The starting design was an 87-residue minibinder modelled against an ester cyclase from Actinomycetes, resting on it with two helices and a C-terminal tail. All structures and binding effects here were computed, and none were measured.

Target sequence: MGDPGGPKHGIPAALEFYRQLCKDFRAEKEERTHTYYSEDAVTIENAMTGTVPNSFMGLPGNGRRISFRILHVFEFRDGRISRENVWLDGASIVAQLTAPAQAG

Starting binder: DKNTLTMTIPKKDFDMRALVKKLLDHFPTPGAIFALLYEAFDSIAKFETDDDITVTVTKTDDEMRFDAKDKNGNTDSVAVPTFKASN

A model of the two together, with the target as the first chain:
Amino acid sequence: MGDPGGPKHGIPAALEFYRQLCKDFRAEKEERTHTYYSEDAVTIENAMTGTVPNSFMGLPGNGRRISFRILHVFEFRDGRISRENVWLDGASIVAQLTAPAQAG
Amino acid sequence: DKNTLTMTIPKKDFDMRALVKKLLDHFPTPGAIFALLYEAFDSIAKFETDDDITVTVTKTDDEMRFDAKDKNGNTDSVAVPTFKASN
């Protein structure tokens, strides 16, 4: 997930990420756990729990349930979003999606 | 209504920071809100007027939706699926 501050107003990377996440992940719980307001930025941490019916991050989900955190930092300049960064618990997501199934 | 927020946005004095605070105060789940902010900003920018834009943000189980209208009857609507959308 790169810096969305390219030639256009940062729509591409963050929006594509969110739209893809909504396709890949079926949330059971979404919780805003932290919100920090700075003078020219807002920082938000969200805790997600849900299932991956098909694939996520290029990995098969097979309906597995995962939990992860997502962090957003939005920066503002002149009344507009000037930059947005998004981070995921990528290593944790991969570990959960590649763990052996508990077939019993 | 907890699932609907209607507001008037002064296009010439548009302040995305204030919009974010209003949305976060009204809707506790932030993911869909931030996708809508990018869409909302582009939607508002398309209007060729300096007049106020009436905006309605609606949350359902399937989507979060932004509807904009100016006083001349021009409209734009955008929506993103929520994380709970089936399919």
């Amino acid at each position: 997930m790169g810096d969305p501050g390219g030639p256009k107003h940062g729509i591409p990377a963050a929006l594509e990420f969110y739209r893809q996440l909504c396709k890949d992940f079926r949330a059971e719980k979404e919780e805003r756990t932290h919100t920090y307001y700075s003078e020219d930025a807002v920082t938000i941490e969200n805790a997600m729990t849900g299932t991956v019916p098909n694939s996520f991050m290029g990995l098969p989900g097979n309906g597995r349930r995962i939990s992860f955190r997502i962090l957003h930092v939005f920066e503002f300049r002149d009344g507009r979003i000037s930059r947005e960064n998004v981070w995921l618990d990528g290593a944790s997501i991969v570990a959960q999606l590649t763990a052996p199934a508990q077939a019993g | 209504d907890k699932n609907t927020l209607t507001m008037t946005i002064p296009k010439k004095d548009f302040d995305m920071r204030a919009l974010v605070k209003k949305l976060l105060d009204h809707f506790p789940t932030p993911g869909a809100i931030f996708a809508l902010l990018y869409e909302a900003f582009d939607s508002i920018a398309k209007f060729e007027t300096d007049d106020d834009i009436t905006v309605t943000v609606t949350k359902t189980d399937d989507e979060m939706r932004f509807d904009a209208k100016d006083k001349n009857g021009n409209t734009d609507s955008v929506a993103v699926p929520t994380f709970k959308a089936s399919n």

On the binder's first helix, M16, R17, V20, K21 and L24 lay across the target's sheet and loops, around Y37, I44 and F76. From the second helix, F34 sat on target I44 and F74, A35 on target Y18, and Y38 near target I11 and E84. Further along, binder P81 hydrogen bonded to target Y18, and binder F83 settled among target Y18, L21, C22 and M48. Each mutant carried one binder edit and was compared with the current lead, initially this design.

The R17S mutant showed no predicted gain and no loss. In the first helix, the arginine had hydrogen bonded to the backbone of target S38 and E39 and leaned on E39 and F76. Serine kept only the F76 contact, which suggested those hydrogen bonds were dispensable here. The lead kept its arginine.

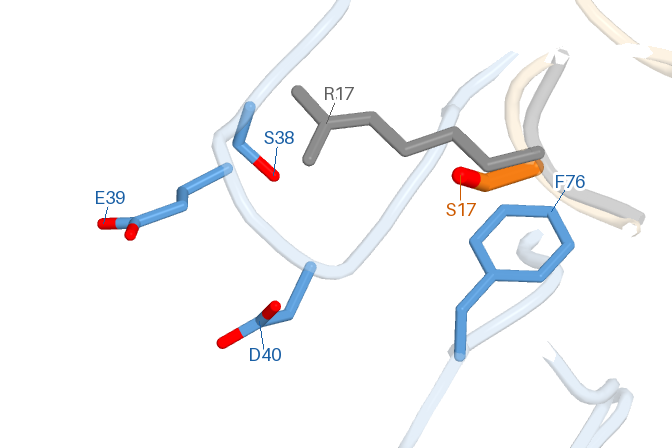
R17S near target S38, E39, D40 and F76, with the old side chain in gray, the new one in orange and target residues in blue. These views use one predicted model apiece and draw its polar contacts as dashes; the description keeps to bonds found in a majority of the models.

Binding was evaluated next for M16W, which helped in the prediction. Methionine had packed against target F76, R80 and I81, with a backbone hydrogen bond to G79. Tryptophan kept F76 but traded the others for D40, while binder F14 reached target G79 and binder F41 reached target F76. The broad indole probably covered this edge of the sheet better, and the mutant became the current lead.

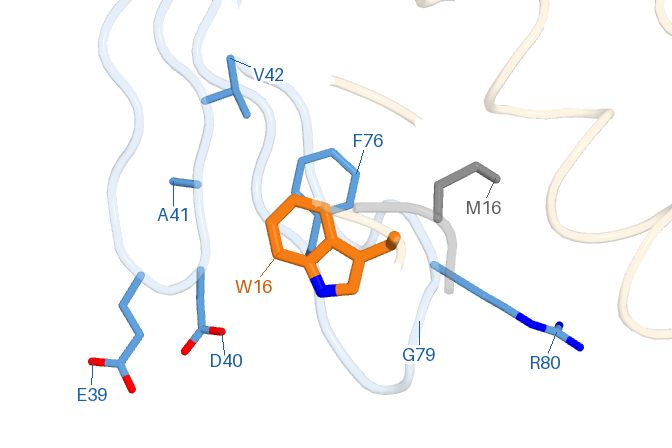
M16W with target D40, A41, F76, G79 and R80.

Introduced into that lead, S86D had no real effect on predicted binding. The tail serine had touched target R26 and E28 and hydrogen bonded to A27 and T51. Aspartate exchanged all this for a salt bridge with R26, and binder K84 lost its hold on target R26 and A27. The new charge pair may only have paid for what went missing, so serine stayed.

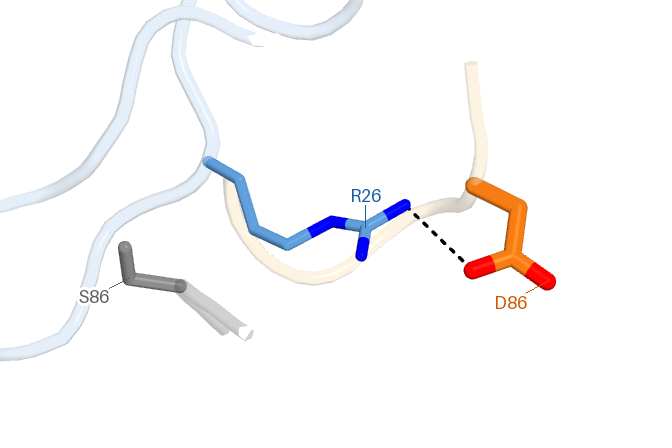
S86D beside target R26, with the old binder laid onto the new pose.

R17Y made the binder inferior to the current lead in modelled binding. Here the arginine had a salt bridge with target D40 and a hydrogen bond to the E39 backbone. Tyrosine packed on target Y37, A41 and F76 and found backbone hydrogen bonds of its own, but binder W16 came off target D40. I suspect the ring gained its contacts at its neighbor's expense.

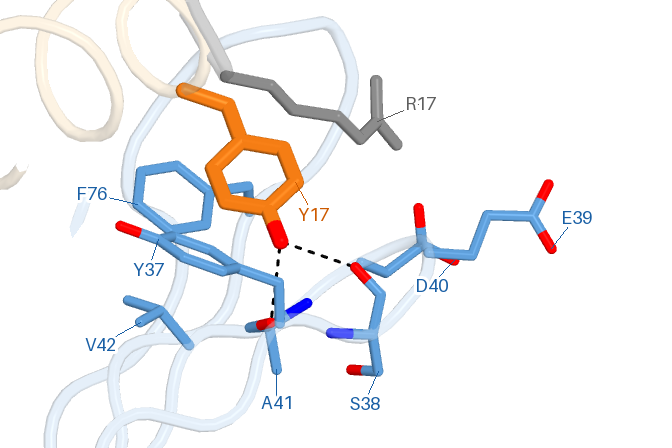
R17Y with target Y37, S38, E39, D40, A41 and F76.

The A32I mutant was dropped, with weaker predicted binding. Early in the second helix, alanine had made a backbone hydrogen bond to target Y18. Isoleucine packed against that ring instead, and binder A35 lost its contact with Y18 while binder P81 lost its hydrogen bond to it. The branched side chain seemed to disturb a snug fit shared by several residues.

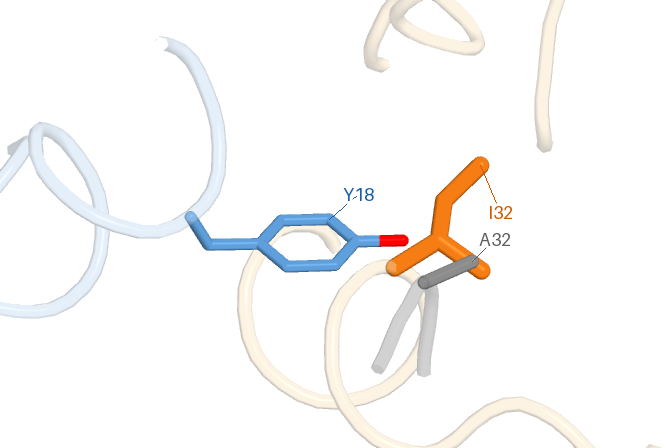
A32I next to target Y18.

R17N, when evaluated, hurt predicted binding. Asparagine made no lasting contact with the target, giving up the arginine's links to target E39 and D40. Since serine had been tolerated in the starting design, a shorter side chain was not a sufficient explanation. As with tyrosine, binder W16 slipped off target D40, which may have mattered more.

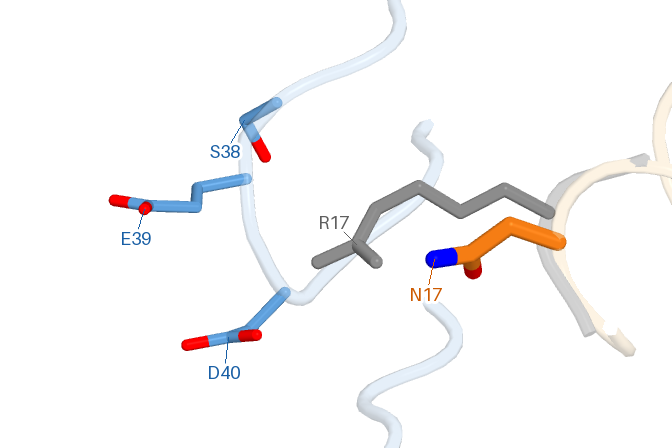
R17N near target S38, E39 and D40.

Putting P81N into the lead impaired modelled binding. In the binder's fourth strand, proline had nestled against target Y18, R19 and C22, with its backbone hydrogen bonded to Y18. Asparagine held none of this, and binder F83 and K84 lost contacts along target F25 to A27. The rigid, nonpolar ring likely both fitted the target helix and positioned the tail.

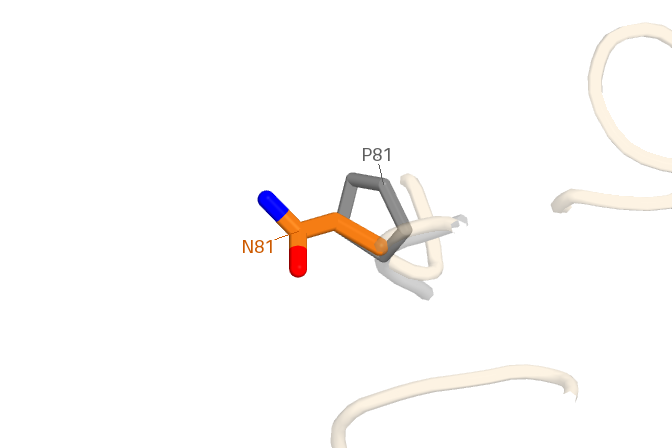
P81N, with the old binder laid onto the new pose and no target residue close enough to draw.

F34I made the binder far superior to the current lead in predicted binding. From the second helix, phenylalanine had rested on target V42, I44 and F74. Isoleucine kept I44 and F74 and touched H72 in place of V42. That modest change hardly explained so large a gain, though a compact aliphatic group may have let the helix seat better on the hydrophobic sheet. This mutant took over as lead, carrying M16W and F34I.

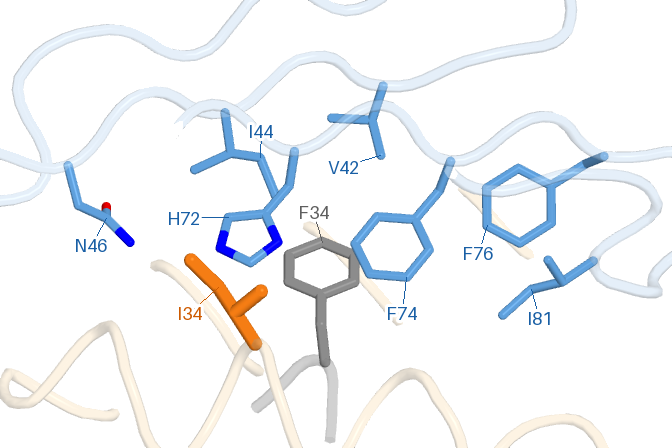
F34I facing target V42, I44, H72 and F74.

The K84W mutant was discarded, as its computed binding was far worse. The tail lysine had packed against target R26, despite their like charges, and made a backbone hydrogen bond with A27. Tryptophan only grazed target A27 and E30, and a salt bridge from binder E39 to target R19 also disappeared. Removing the repulsion apparently could not make up for losing the backbone pairing.

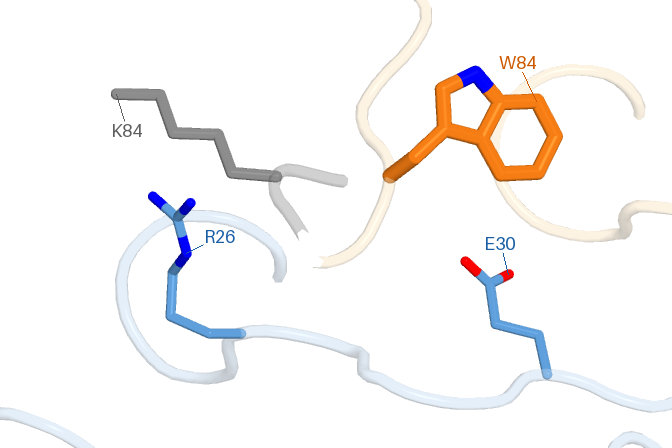
K84W near target R26 and E30.

Evaluation of R17L showed that it neither helped nor hurt predicted binding. Leucine preserved the packing on target Y37 that arginine made in this lead, but could not hydrogen bond to the S38 and E39 backbone. Once more those bonds looked optional, and the lead was unchanged.

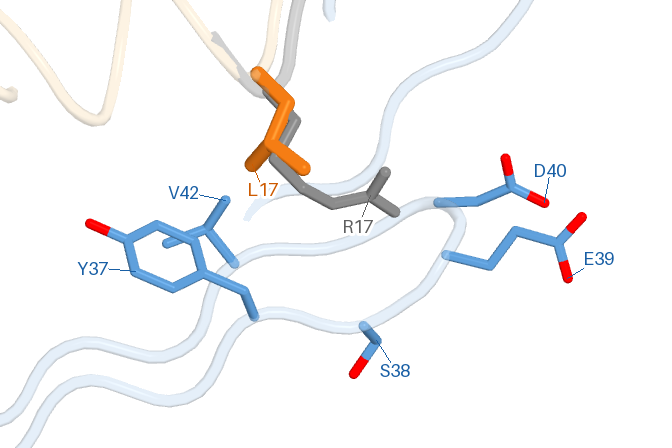
R17L with target Y37, S38, E39 and D40.

When introduced, R17K left modelled binding about where it was. Lysine retained the positive charge and the hydrogen bonds to target S38 and E39, and packed on E39 rather than Y37. It appeared to be a fair substitute beside this acidic loop, but offered no advantage and was not kept.

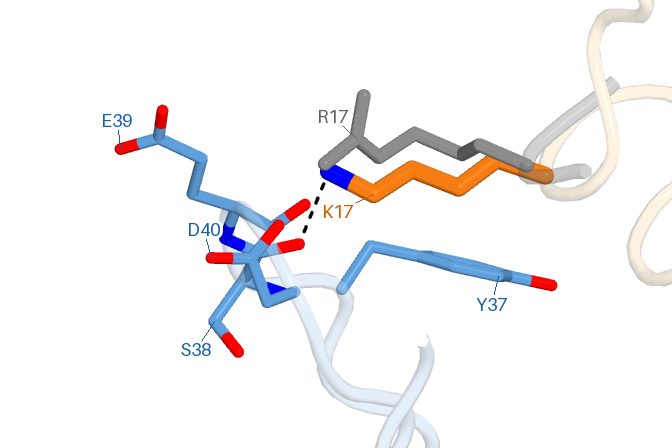
R17K with target Y37, S38, E39 and D40.

A32P left the binder inferior to the current lead in computed binding. Both alanine and proline merely brushed target Y18 and E30, so the local contacts did not explain the decline. Farther away, binder E39 lost its salt bridge with target R19. Proline may have subtly altered how the helix began, and, like isoleucine, it fared worse than alanine.

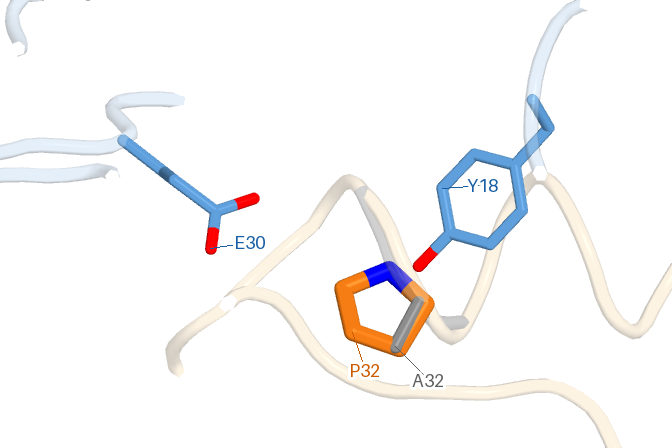
A32P near target Y18 and E30.

The W16L mutant was rejected, with much weaker predicted binding. Tryptophan had spanned target D40, A41 and F76. Leucine shifted toward G79, R80 and I81 while keeping F76, much as the original methionine had sat, and binder R17 lost contacts with target Y37 and S38. Both aliphatic residues fell short of tryptophan, suggesting that reaching the D40 side was what counted.

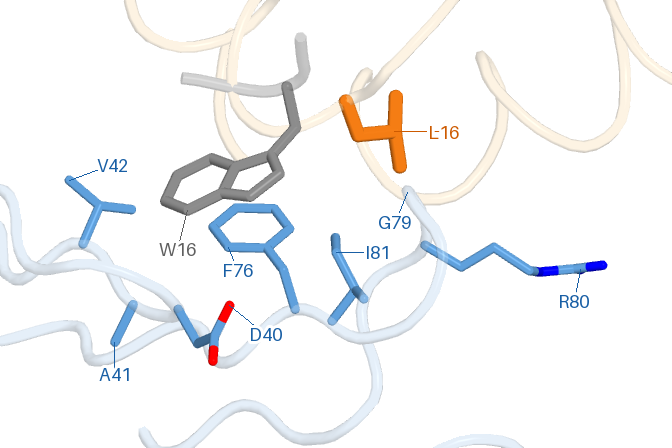
W16L with target D40, A41, F76, G79, R80 and I81.

Binding was then evaluated for K21I, which hurt the prediction badly. In the first helix, lysine had only skimmed target Y37, whereas isoleucine packed on it, and binder V20 gained target F74 and F76. However, binder W16 lost target D40 and A41. The added hydrophobic contact may have drawn the helix away from a better position.

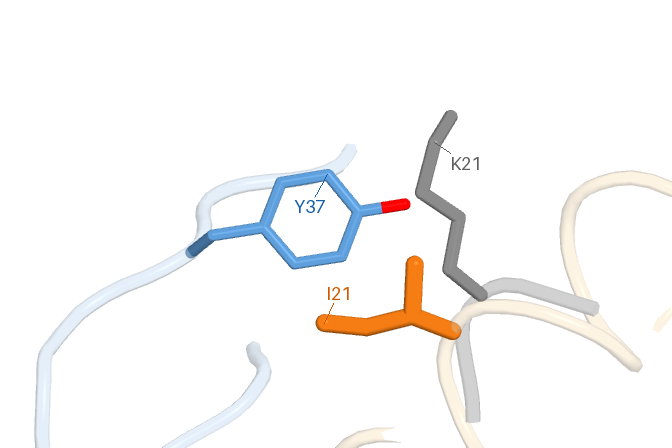
K21I beside target Y37.

Introducing Y38G improved predicted binding. The second-helix tyrosine had packed against target I11, A14, L15, F74 and E84, with a hydrogen bond to E84. Glycine was left with only faint contacts, and the salt bridge from binder E39 to target R19 went too. The contacts did not account for the gain, especially as glycine usually destabilizes helices, although the large ring may have been crowding the interface. Y38G joined M16W and F34I in the current lead.

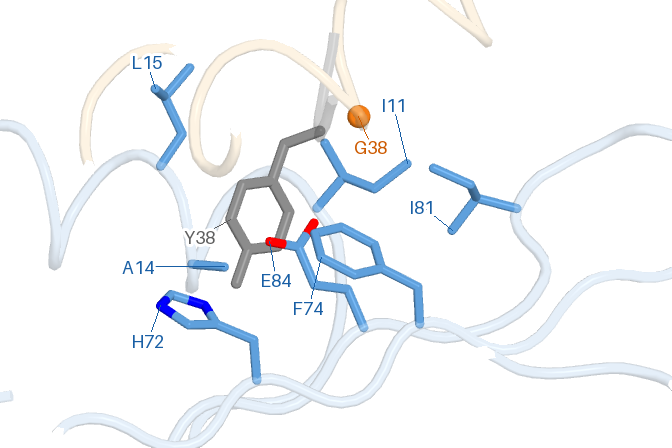
Y38G with target I11, A14, L15, F74, I81 and E84.

On this new background, R17Y made the binder far inferior to the current lead in predicted binding. Arginine had touched target Y37 and hydrogen bonded to the S38 and E39 backbone. Tyrosine spread over Y37, S38, V42 and F76, hydrogen bonding to the backbone of S38 and A41, while binder W16 lost target D40 and A41. Again the two rings seemed to compete for one patch.

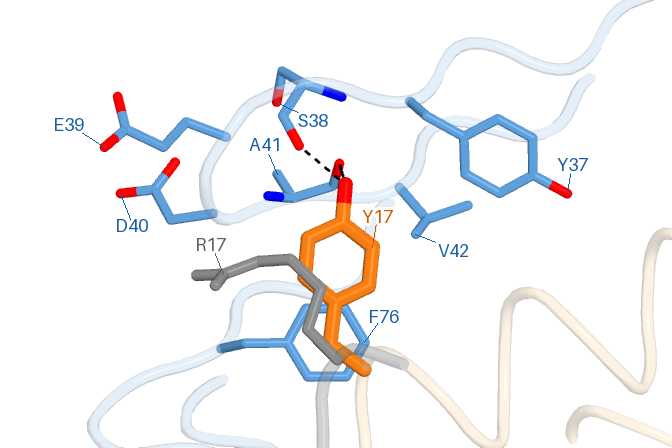
R17Y with target Y37, S38, A41, V42 and F76, with the old binder laid onto the new pose.

The G31R mutant was set aside, its modelled binding being far poorer. Near the start of the second helix, glycine had made a backbone hydrogen bond to target E30. Arginine kept it, added a salt bridge to E30 and packed on target Y18 and M48. Yet binder F83 lost target E30, and binder K84 lost target R26. The long side chain probably intruded on space the tail needed.

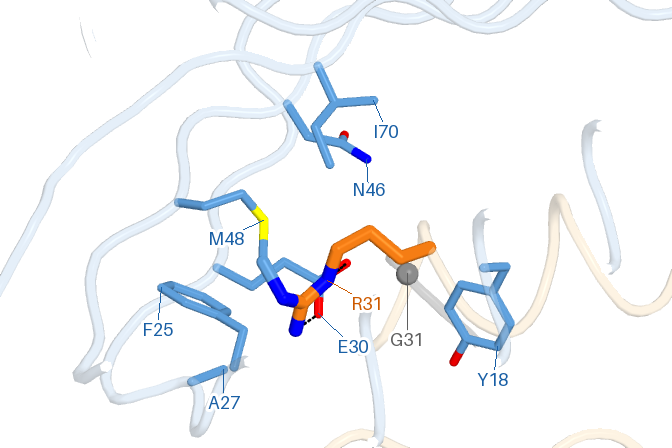
G31R with target Y18, F25, A27, E30 and M48.

D42H was evaluated and neither helped nor hurt computed binding. The second-helix aspartate had scarcely reached target I11, and histidine made no consistent contact. The position appeared peripheral, so aspartate remained.

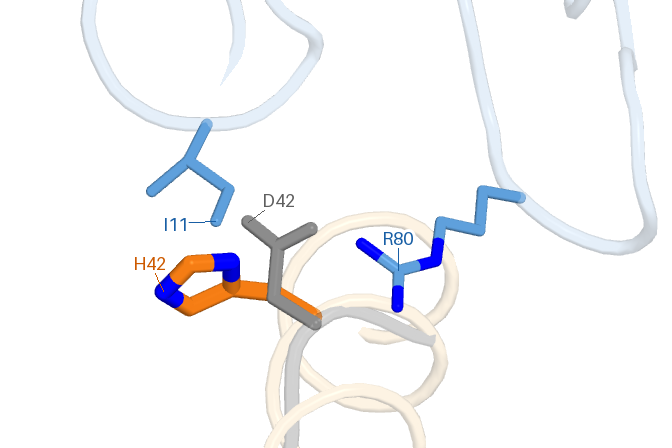
D42H near target I11 and R80.

The best design overall therefore carried M16W, F34I and Y38G. It was predicted to bind far better than the starting design, with a confidently modelled interface.

Final binder: DKNTLTMTIPKKDFDWRALVKKLLDHFPTPGAIIALLGEAFDSIAKFETDDDITVTVTKTDDEMRFDAKDKNGNTDSVAVPTFKASN

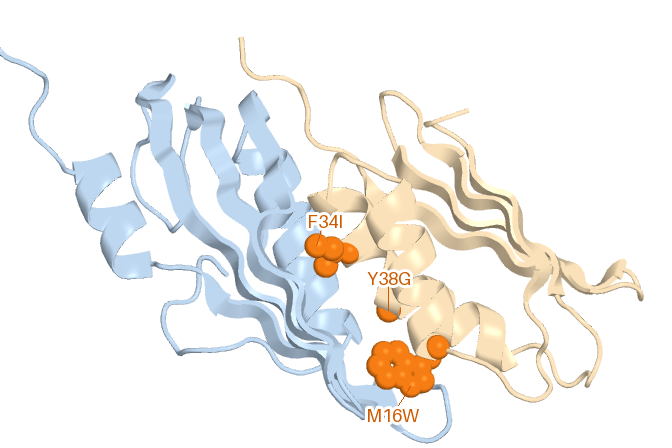
The whole final complex, with the target in pale blue, the binder in pale orange and the side chains that differ from the start as orange spheres.

Taken together, the predictions favored a large aromatic at binder position 16, covering target D40, A41 and F76, and a compact hydrophobe at 34, over target I44, H72 and F74. Around target Y18 and E30, they favored small binder residues at 31 and 32, with proline at 81. In the tail, binder F83 lay among target Y18, L21, C22 and M48, though it was never varied, and lysine at 84 preserved the backbone pairing with target A27. Glycine beat tyrosine at binder position 38, for reasons that stayed unclear.

There was some freedom at binder position 17, which accepted serine, leucine or lysine, and at 42 and 86. The edits to avoid were tyrosine or asparagine at 17 and isoleucine at 21, all of which coincided with W16 leaving target D40, along with extra bulk at 31, 32 or 84. A new salt bridge or more packing often failed to improve predicted binding when neighboring residues lost their places on the target.